The target was a heavy-metal-associated domain-containing protein from Methylobacillus.

Target sequence: MSYLHTNQVLMETKSMYVFKVNDISCNHCVQSITQAALEVDNNAKVNVDISSKTVSIESNADQALFREAITEAGYTPEQ

Starting binder sequence: SNLMNKKLRKKMIKVLDEYLIEIKKKIEEGDENAYAHLDQVDRLISKLNESKDEEKEMRKYVRQFKYIRRLMKKYLGIEDEDVDVD

This is the structural model for those sequences.
């Protein structure tokens, strides 16, 4: 009597955080904000939409860490 | 005190101006990443020049300065001046 143990690939669900950042003004903000977010979680998926002034982040890291990182980079995320 | 904050502001602006000189050299060399760094440093200089010497604002800008200093050390490969911002 023996059973094969198979490795299960578990799909981890990352959180999606959305920040309204009204002082985004140009394409260079995308690089700066993305860099700041990746320092919190190097595996985060970051999208910066200049026209809607929205930063979207997929990550398992705490939302507060991203808010602080964006703030330290010189931007003002809404609460 | 407001005198101490004015002295600190002057020191931070001096360091940031030095970063601008080096970043502009990177632009002349064709480094596409330099424009984002230029914008980020310029934004903090503008805030420092326009801010009132309120303690809360200065603490915020000191945090932004420390972040930029860390970035510039990596990007420019330079030893920064020892500016006591704490």
């Amino acid at each position: 009597m023996s059973y094969l143990h198979t490795n299960q690939v578990l799909m981890e669900t990352k959180s999606m955080y959305v920040f309204k950042v009204n002082d985004i003004s140009c394409n260079h903000c995308v690089q700066s904000i993305t860099q700041a977010a990746l320092e919190v979680d190097n595996n985060a998926k970051v999208n910066v939409d200049i026209s809607s002034k929205t930063v979207s982040i997929e990550s398992n890291a705490d939302q507060a860490l991203f808010r602080e990182a964006i703030t330290e980079a010189g931007y003002t995320p809404e609460q | 005190s407001n005198l101490m904050n004015k002295k600190l502001r002057k020191k931070m602006i001096k360091v940031l101006d030095e970063y601008l000189i080096e970043i502009k050299k990177k632009i002349e060399e064709g480094d596409e990443n330099a424009y984002a760094h230029l914008d980020q440093v310029d934004r903090l200089i503008s805030k420092l020049n326009e801010s009132k010497d309120e303690e809360k604002e200065m603490r915020k800008y000191v945090r932004q300065f420390k972040y930029i200093r860390r970035l510039m050390k990596k990007y420019l490969g330079i030893e920064d001046e020892d500016v006591d911002v704490d």

All structures and binding effects described here are model predictions, and experiments might show something different.

## Round 1: position 71

The first substitution put tyrosine in place of Leu71, a residue in the binder's third helix that only grazed the target's Gln35 and Glu39. Predicted affinity fell sharply, and the starting design remained the template. The variant could not be placed reliably on the target. Leucine's light contacts did not explain so large a loss, though the bigger ring may have lacked room.

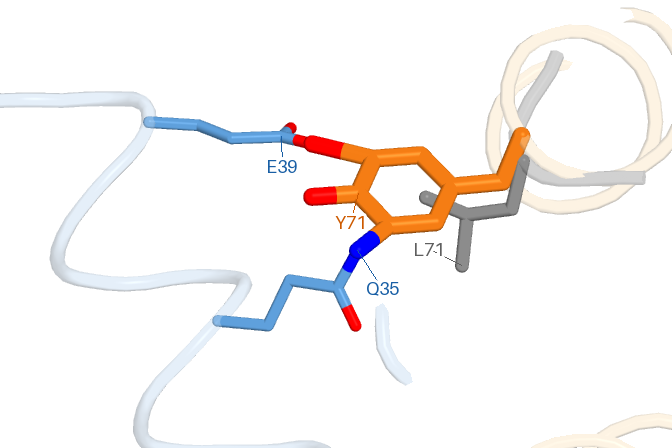
Tyrosine in place of Leu71 near the target's Gln35 and Glu39, with the old side chain gray, the new one orange and target residues blue. In every panel, a dashed line is a polar contact in that particular model; some don't hold up in repeat predictions, and the text doesn't count them.

## Round 2: position 70

Serine was tried in place of Arg70, which formed a salt bridge from the third helix to the target's Glu39. Computed binding hardly moved, and the template was kept. Serine made no lasting contact, but the binder's Tyr67 now lay against Glu39 and hydrogen-bonded to it, perhaps making up for the missing charge pair.

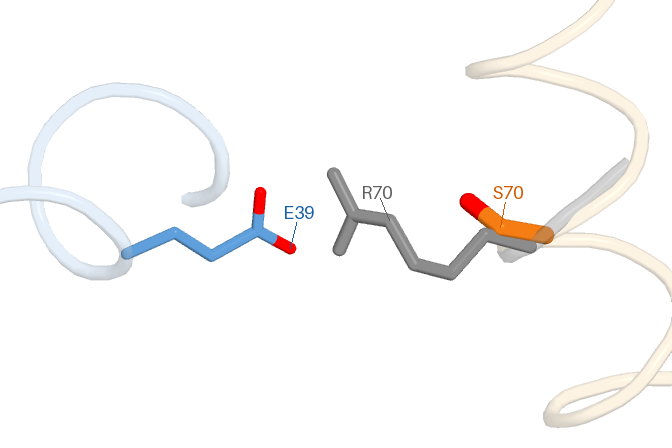
Serine in place of Arg70, with the target's Glu39.

## Round 3: position 43

This round put serine in place of Arg43 in the second helix. The arginine paired with the target's Asp23, hydrogen-bonded to the backbone of Gly74 and rested against Tyr75. The predicted loss was large, and arginine was retained. No dependable binding arrangement emerged, probably because serine has neither the charge nor the reach to engage these target loops.

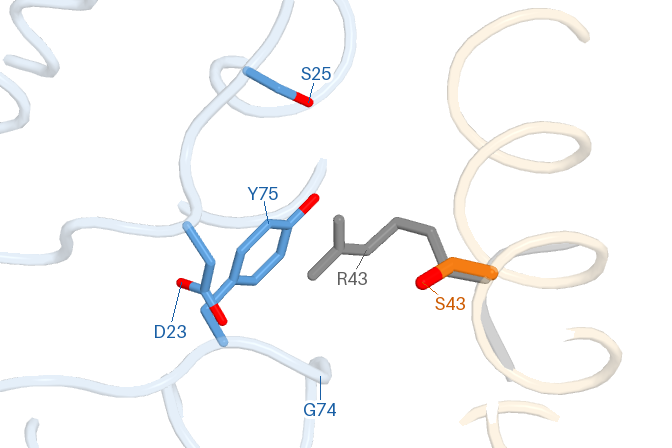
Serine in place of Arg43, overlaid on the earlier design's pose, with the target's Asp23, Ser25, Gly74 and Tyr75.

## Round 4: position 37

Tyrosine went in place of His37, a second-helix residue in faint contact with the target's Gln31 and Gln35. Predicted affinity rose, and this variant became the template. Tyr37 hydrogen-bonded to Gln35, and the backbone of the binder's Asn33 gained a hydrogen bond to Gln31. The longer side chain likely brought a polar group within reach of the target helix.

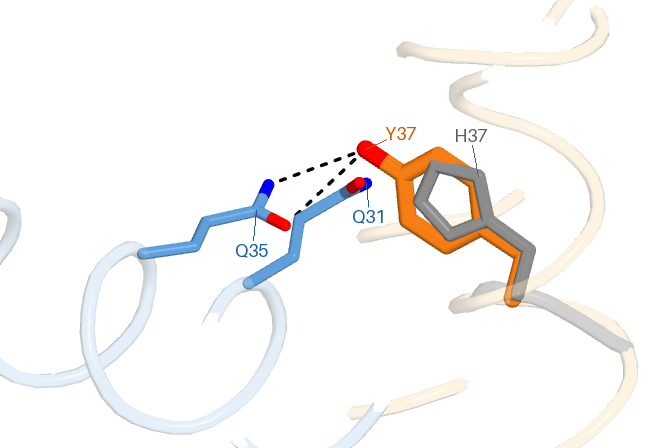
Tyrosine in place of His37, with the target's Gln31 and Gln35.

## Round 5: position 47

Serine was introduced in place of Lys47, which reached from the second helix to hydrogen-bond with the backbone of the target's Gly74. The variant was inferior by the score and was set aside. Ser47 had no stable partner, although the binder's Gln40 gained a hydrogen bond to the target's Ser32. Serine was presumably too short to supply a donor to the Gly74 loop.

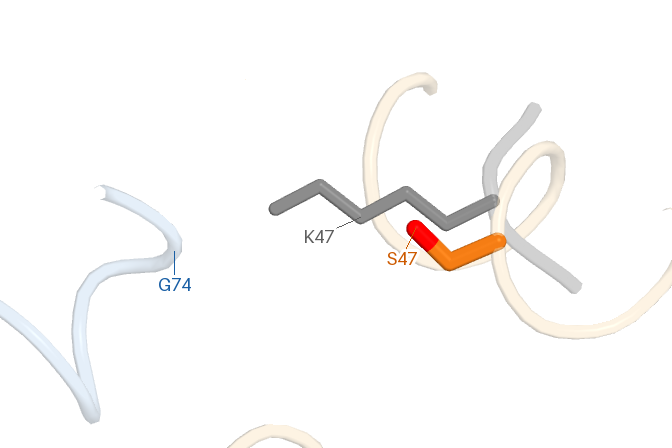
Serine in place of Lys47, with the target's Gly74.

## Round 6: positions 33, 36 and 37

The second helix received aspartate in place of Asn33, isoleucine in place of Ala36 and lysine in place of Tyr37. On the target, Asn33 had touched Gln31 and bonded to it through its backbone, Ala36 had met His28 and Gln31, and Tyr37 had hydrogen-bonded to Gln35. Computed binding went down steeply, and none of the substitutions was kept.

Asp33 lost its hold, Ile36 met only Gln31, and Lys37 merely brushed Gln35. The binder's Tyr35 also left the target's His28, while its Gln40 and Gln64 lost hydrogen bonds to the target backbone. The disturbance seemed to spread across the interface, but could not be assigned to any one substitution.

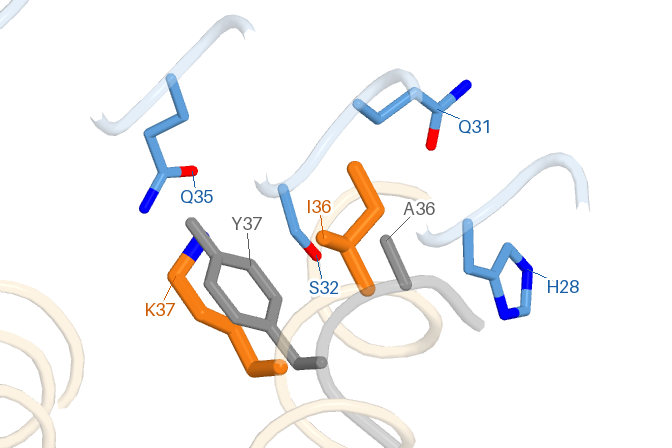
Isoleucine in place of Ala36 and lysine in place of Tyr37, with the target's His28, Gln31, Ser32 and Gln35.

## Round 7: position 63

Lysine was tested in place of Arg63, which formed salt bridges from the third helix to the target's Glu68 and Glu72. Predicted affinity held about level, so the template stood. Lys63 only skimmed Glu72. The bridges may have contributed little, as is common when water competes for charged groups, or a nearby positive charge may have sufficed.

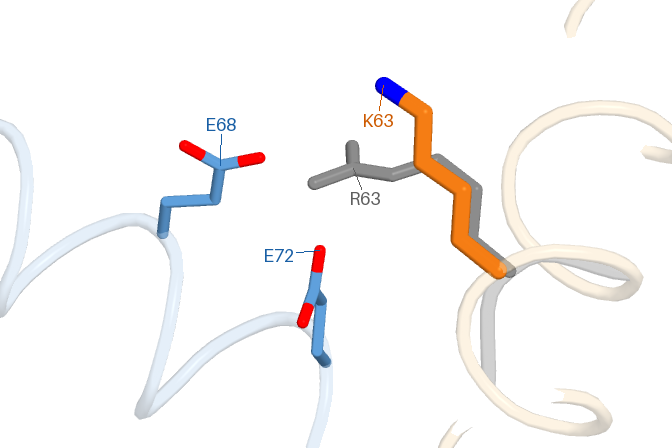
Lysine in place of Arg63, with the target's Glu68 and Glu72.

## Round 8: position 64

The next substitution was lysine in place of Gln64. This third-helix glutamine hydrogen-bonded to the backbone of the target's Thr71 and fitted against Glu72 and Gly74. A large predicted loss followed, and glutamine stayed. The variant's position on the target was uncertain. The site may have needed the shape and hydrogen bonding of an amide, which lysine could not reproduce even with an acidic neighbor to attract it.

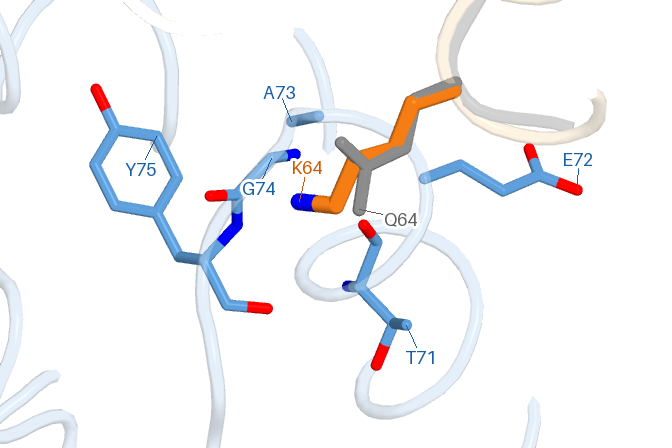
Lysine in place of Gln64, overlaid on the earlier design's pose, with the target's Thr71, Glu72, Ala73, Gly74 and Tyr75.

## Round 9: position 71

Tyrosine in place of Leu71 was tried again, now on the template carrying Tyr37. The leucine still lay at the fringe of the target's Gln35 and Glu39. The variant was far inferior by the score and was discarded. Once more it found no reliable placement, suggesting that Tyr37 did not relieve whatever difficulty the ring caused.

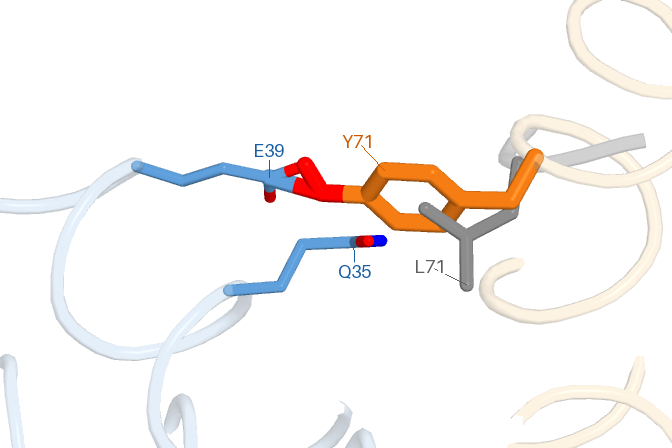
Tyrosine in place of Leu71, with the target's Gln35 and Glu39.

## Round 10: position 39

Histidine went in place of Asp39, a second-helix residue that only lightly touched the target's Cys26, His28 and Tyr75. There was a predicted gain, and His39 entered the template. Its ring settled against Cys26 and His28, a patch that probably suited a largely neutral ring better than a carboxylate, which is costly to strip of water. The gain came although the binder's Asn33 and Gln64 lost hydrogen bonds and its Tyr35 parted from His28.

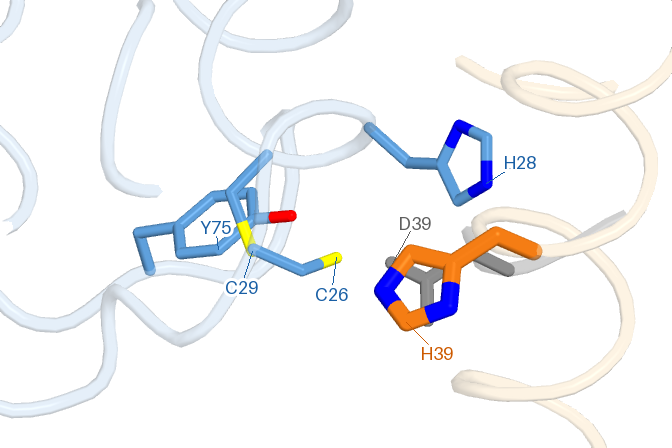
Histidine in place of Asp39, with the target's Cys26, His28, Cys29 and Tyr75.

## Round 11: positions 64, 67 and 70

The third helix received histidine in place of Gln64, threonine in place of Tyr67 and lysine in place of Arg70. On the target, Gln64 had rested against Glu72 and Gly74, Tyr67 had covered Glu72 and Ala73, and Arg70 had paired with Glu39. Predicted affinity fell a long way, leaving the template unchanged. No trustworthy arrangement of the complex was found. The earlier rounds made position 64 a likelier cause than position 70, but losing the tyrosine ring could have mattered as much.

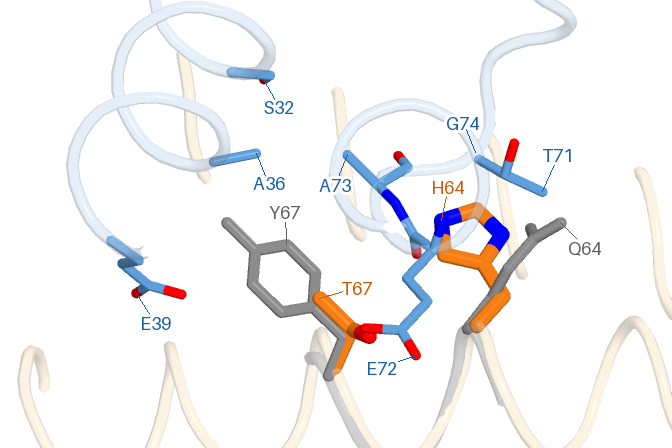
Threonine in place of Tyr67 and histidine in place of Gln64, overlaid on the earlier design's pose, with the target's Ser32, Ala36, Glu39, Thr71, Glu72, Ala73 and Gly74.

## Round 12: position 36

Valine was tried in place of the binder's Ala36, which sat against the target's His28 and Gln31. The two designs were about equal by the score, and the template kept its alanine.

Val36 touched only Gln31. The binder's Gln40 traded its bond to the target's Ala73 backbone for contact with Ser32 and a hydrogen bond to Gln35. The binder's Lys74 paired with the target's Glu39, while His39 moved off the target's Cys26. These exchanges apparently balanced.

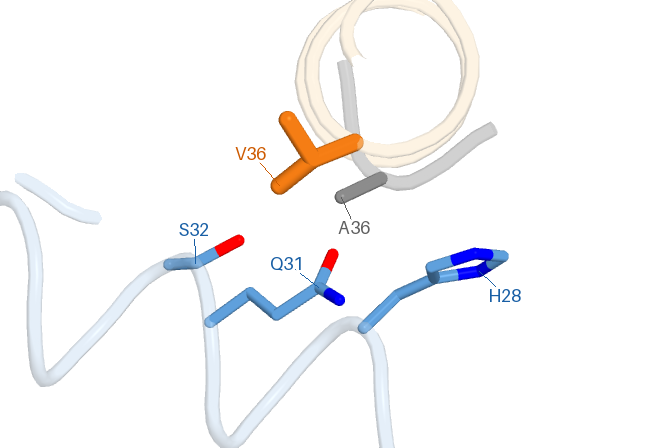
Valine in place of Ala36, with the target's His28, Gln31 and Ser32.

## Round 13: position 9

Glutamine was put in place of Arg9, a first-helix residue with no persistent target contact. Computed binding stayed much the same, and the substitution was not adopted. Gln9 was likewise out of reach of the target, which probably explained the indifference.

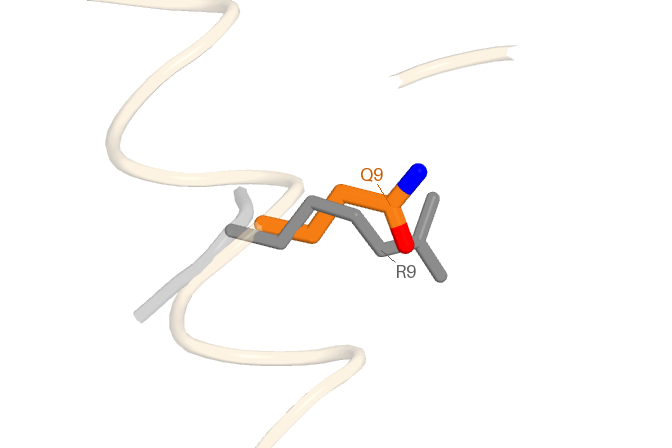
Glutamine in place of Arg9, with no target residue close enough to be drawn.

## Round 14: positions 36, 49 and 60

This round combined valine in place of Ala36, lysine in place of Asn49 and leucine in place of Lys60. Ala36 touched the target's His28 and Gln31, whereas Asn49 in the second helix and Lys60 in the third had no regular partners there. Computed binding went up, and all three substitutions passed into the template.

Val36 lay against Gln31, Lys49 stayed clear of the target, and Leu60 just reached its Thr71. The binder's Gln40 shifted as in round 12, and His39 exchanged contact with the target's Cys26 for a hydrogen bond to Tyr75. Since valine alone had made little difference, the gain presumably required at least one of the other substitutions, though their sparse contacts did not show why.

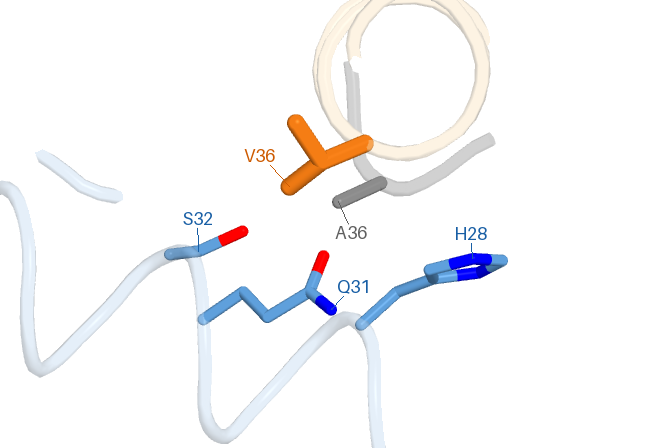
Valine in place of Ala36, with the target's His28, Gln31 and Ser32.

## Round 15: position 50

Lysine was introduced in place of Glu50, a second-helix residue that made no sustained contact with the target. There was no clear predicted gain or loss, and the template was retained. Lys50 found no partner either, so the reversed charge probably lay too far from the interface to matter.

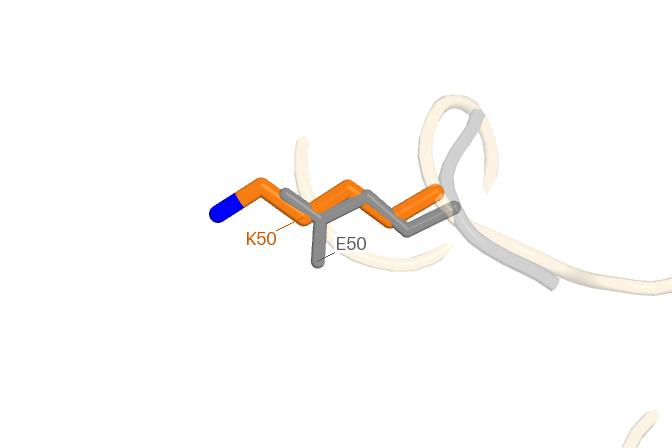
Lysine in place of Glu50, with no target residue close enough to be drawn.

## Round 16: position 36

Asparagine went in place of Val36, which leaned on the target's Gln31. Predicted affinity was essentially unchanged, and valine stayed.

Asn36 kept that contact and hydrogen-bonded to the target's His28 and Gln31. The binder's His39 regained Cys26 but lost its bond to Tyr75, its Tyr67 engaged the target's Glu39, and its Gln40 lost contacts with the target's Ser32 and Gln35. The new hydrogen bonds seemed only to offset what was given up.

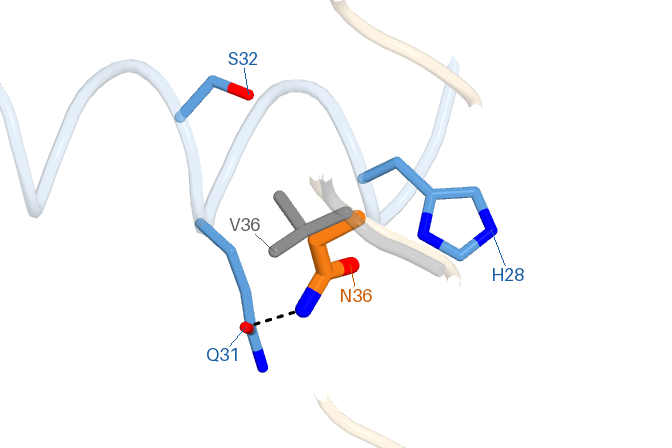
Asparagine in place of Val36, with the target's His28, Gln31 and Ser32.

## Round 17: positions 37, 63 and 74

The substitutions were asparagine in place of Tyr37, glutamate in place of Arg63 and asparagine in place of Lys74. Tyr37 hydrogen-bonded to the target's Gln35, Arg63 now only brushed its Glu68, Thr71 and Glu72, and Lys74 in the third helix had no firm contact. The combination brought a large predicted loss and was dropped.

Neither asparagine held on to the target, and Glu63 put a negative charge close to Glu72. The binder's His39 and Gln40 also lost their hydrogen bonds to the target's Tyr75 and Gln35, respectively. Charge repulsion and the missing tyrosine were both plausible causes, but their shares could not be separated.

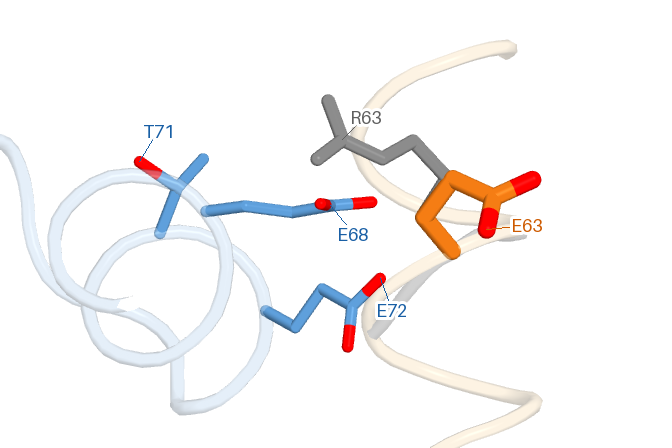
Glutamate in place of Arg63, with the target's Glu68, Thr71 and Glu72.

## Round 18: position 67

Phenylalanine was tried in place of Tyr67, whose ring lay on the target's Glu72 and Ala73. Predicted affinity fell, and tyrosine was kept. Phe67 preserved those contacts and added the target's Ala36, while the binder's Arg70 gained a salt bridge to Glu72, so the contacts did not account for the loss. The hydroxyl, which had reached the target's Glu39 in some variants, may have suited these polar surroundings.

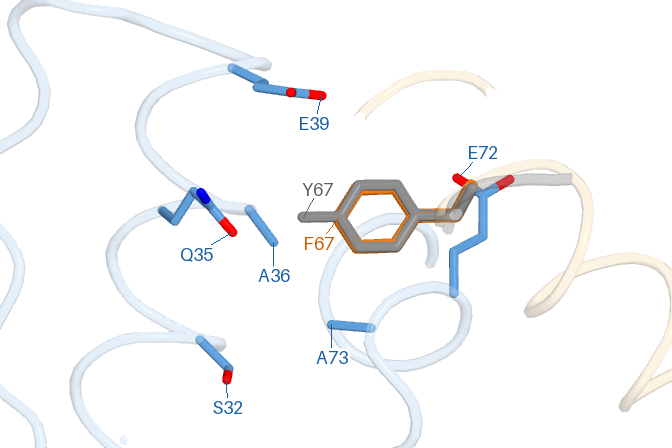
Phenylalanine in place of Tyr67, with the target's Ser32, Gln35, Ala36, Glu39, Glu72 and Ala73.

## The resulting design

The best design overall came from round 14 and carried Val36, Tyr37, His39, Lys49 and Leu60. Its predicted affinity was far above that of the starting binder, and its interface was modelled with confidence.

Final binder sequence: SNLMNKKLRKKMIKVLDEYLIEIKKKIEEGDENAYVYLHQVDRLISKLKESKDEEKEMRLYVRQFKYIRRLMKKYLGIEDEDVDVD

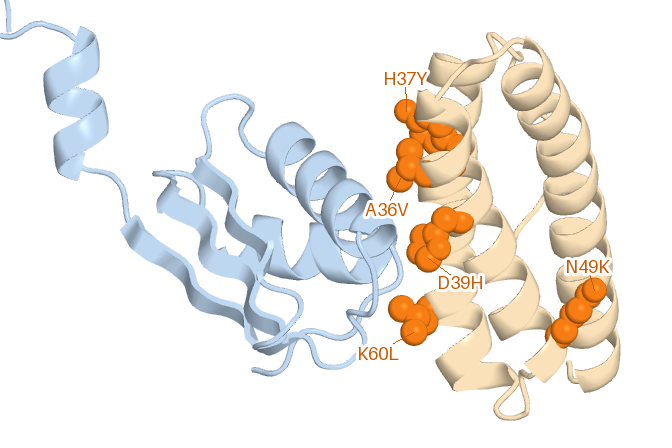
The whole final complex, with the target pale blue, the binder pale orange and the side chains that differ from the start as orange spheres.

The predictions favored a binder that held the target's loops with long, positively charged side chains: Arg43 against Asp23, Gly74 and Tyr75, and Lys47 at the Gly74 backbone. Along the same helix they favored Tyr37 reaching the target's Gln35 and His39 meeting its His28 and Tyr75, with the binder's Gln40 bonded to Ser32 and Gln35. On the third helix they preferred the amide of Gln64 beside the target's Thr71, Glu72 and Gly74, and a ring bearing a hydroxyl, Tyr67, over Glu72 and Ala73.

The computed interface tolerated alanine, valine or asparagine at binder position 36, lysine at 63 and serine at 70, so an extra hydrogen bond or salt bridge did not guarantee a predicted gain. The predictions argued against serine at binder positions 43 and 47, lysine at 64, phenylalanine at 67 and tyrosine at 71. Less certainly, since these were tested only in combinations, they also argued against giving up Tyr37 or placing an acid at 63 beside the target's glutamates.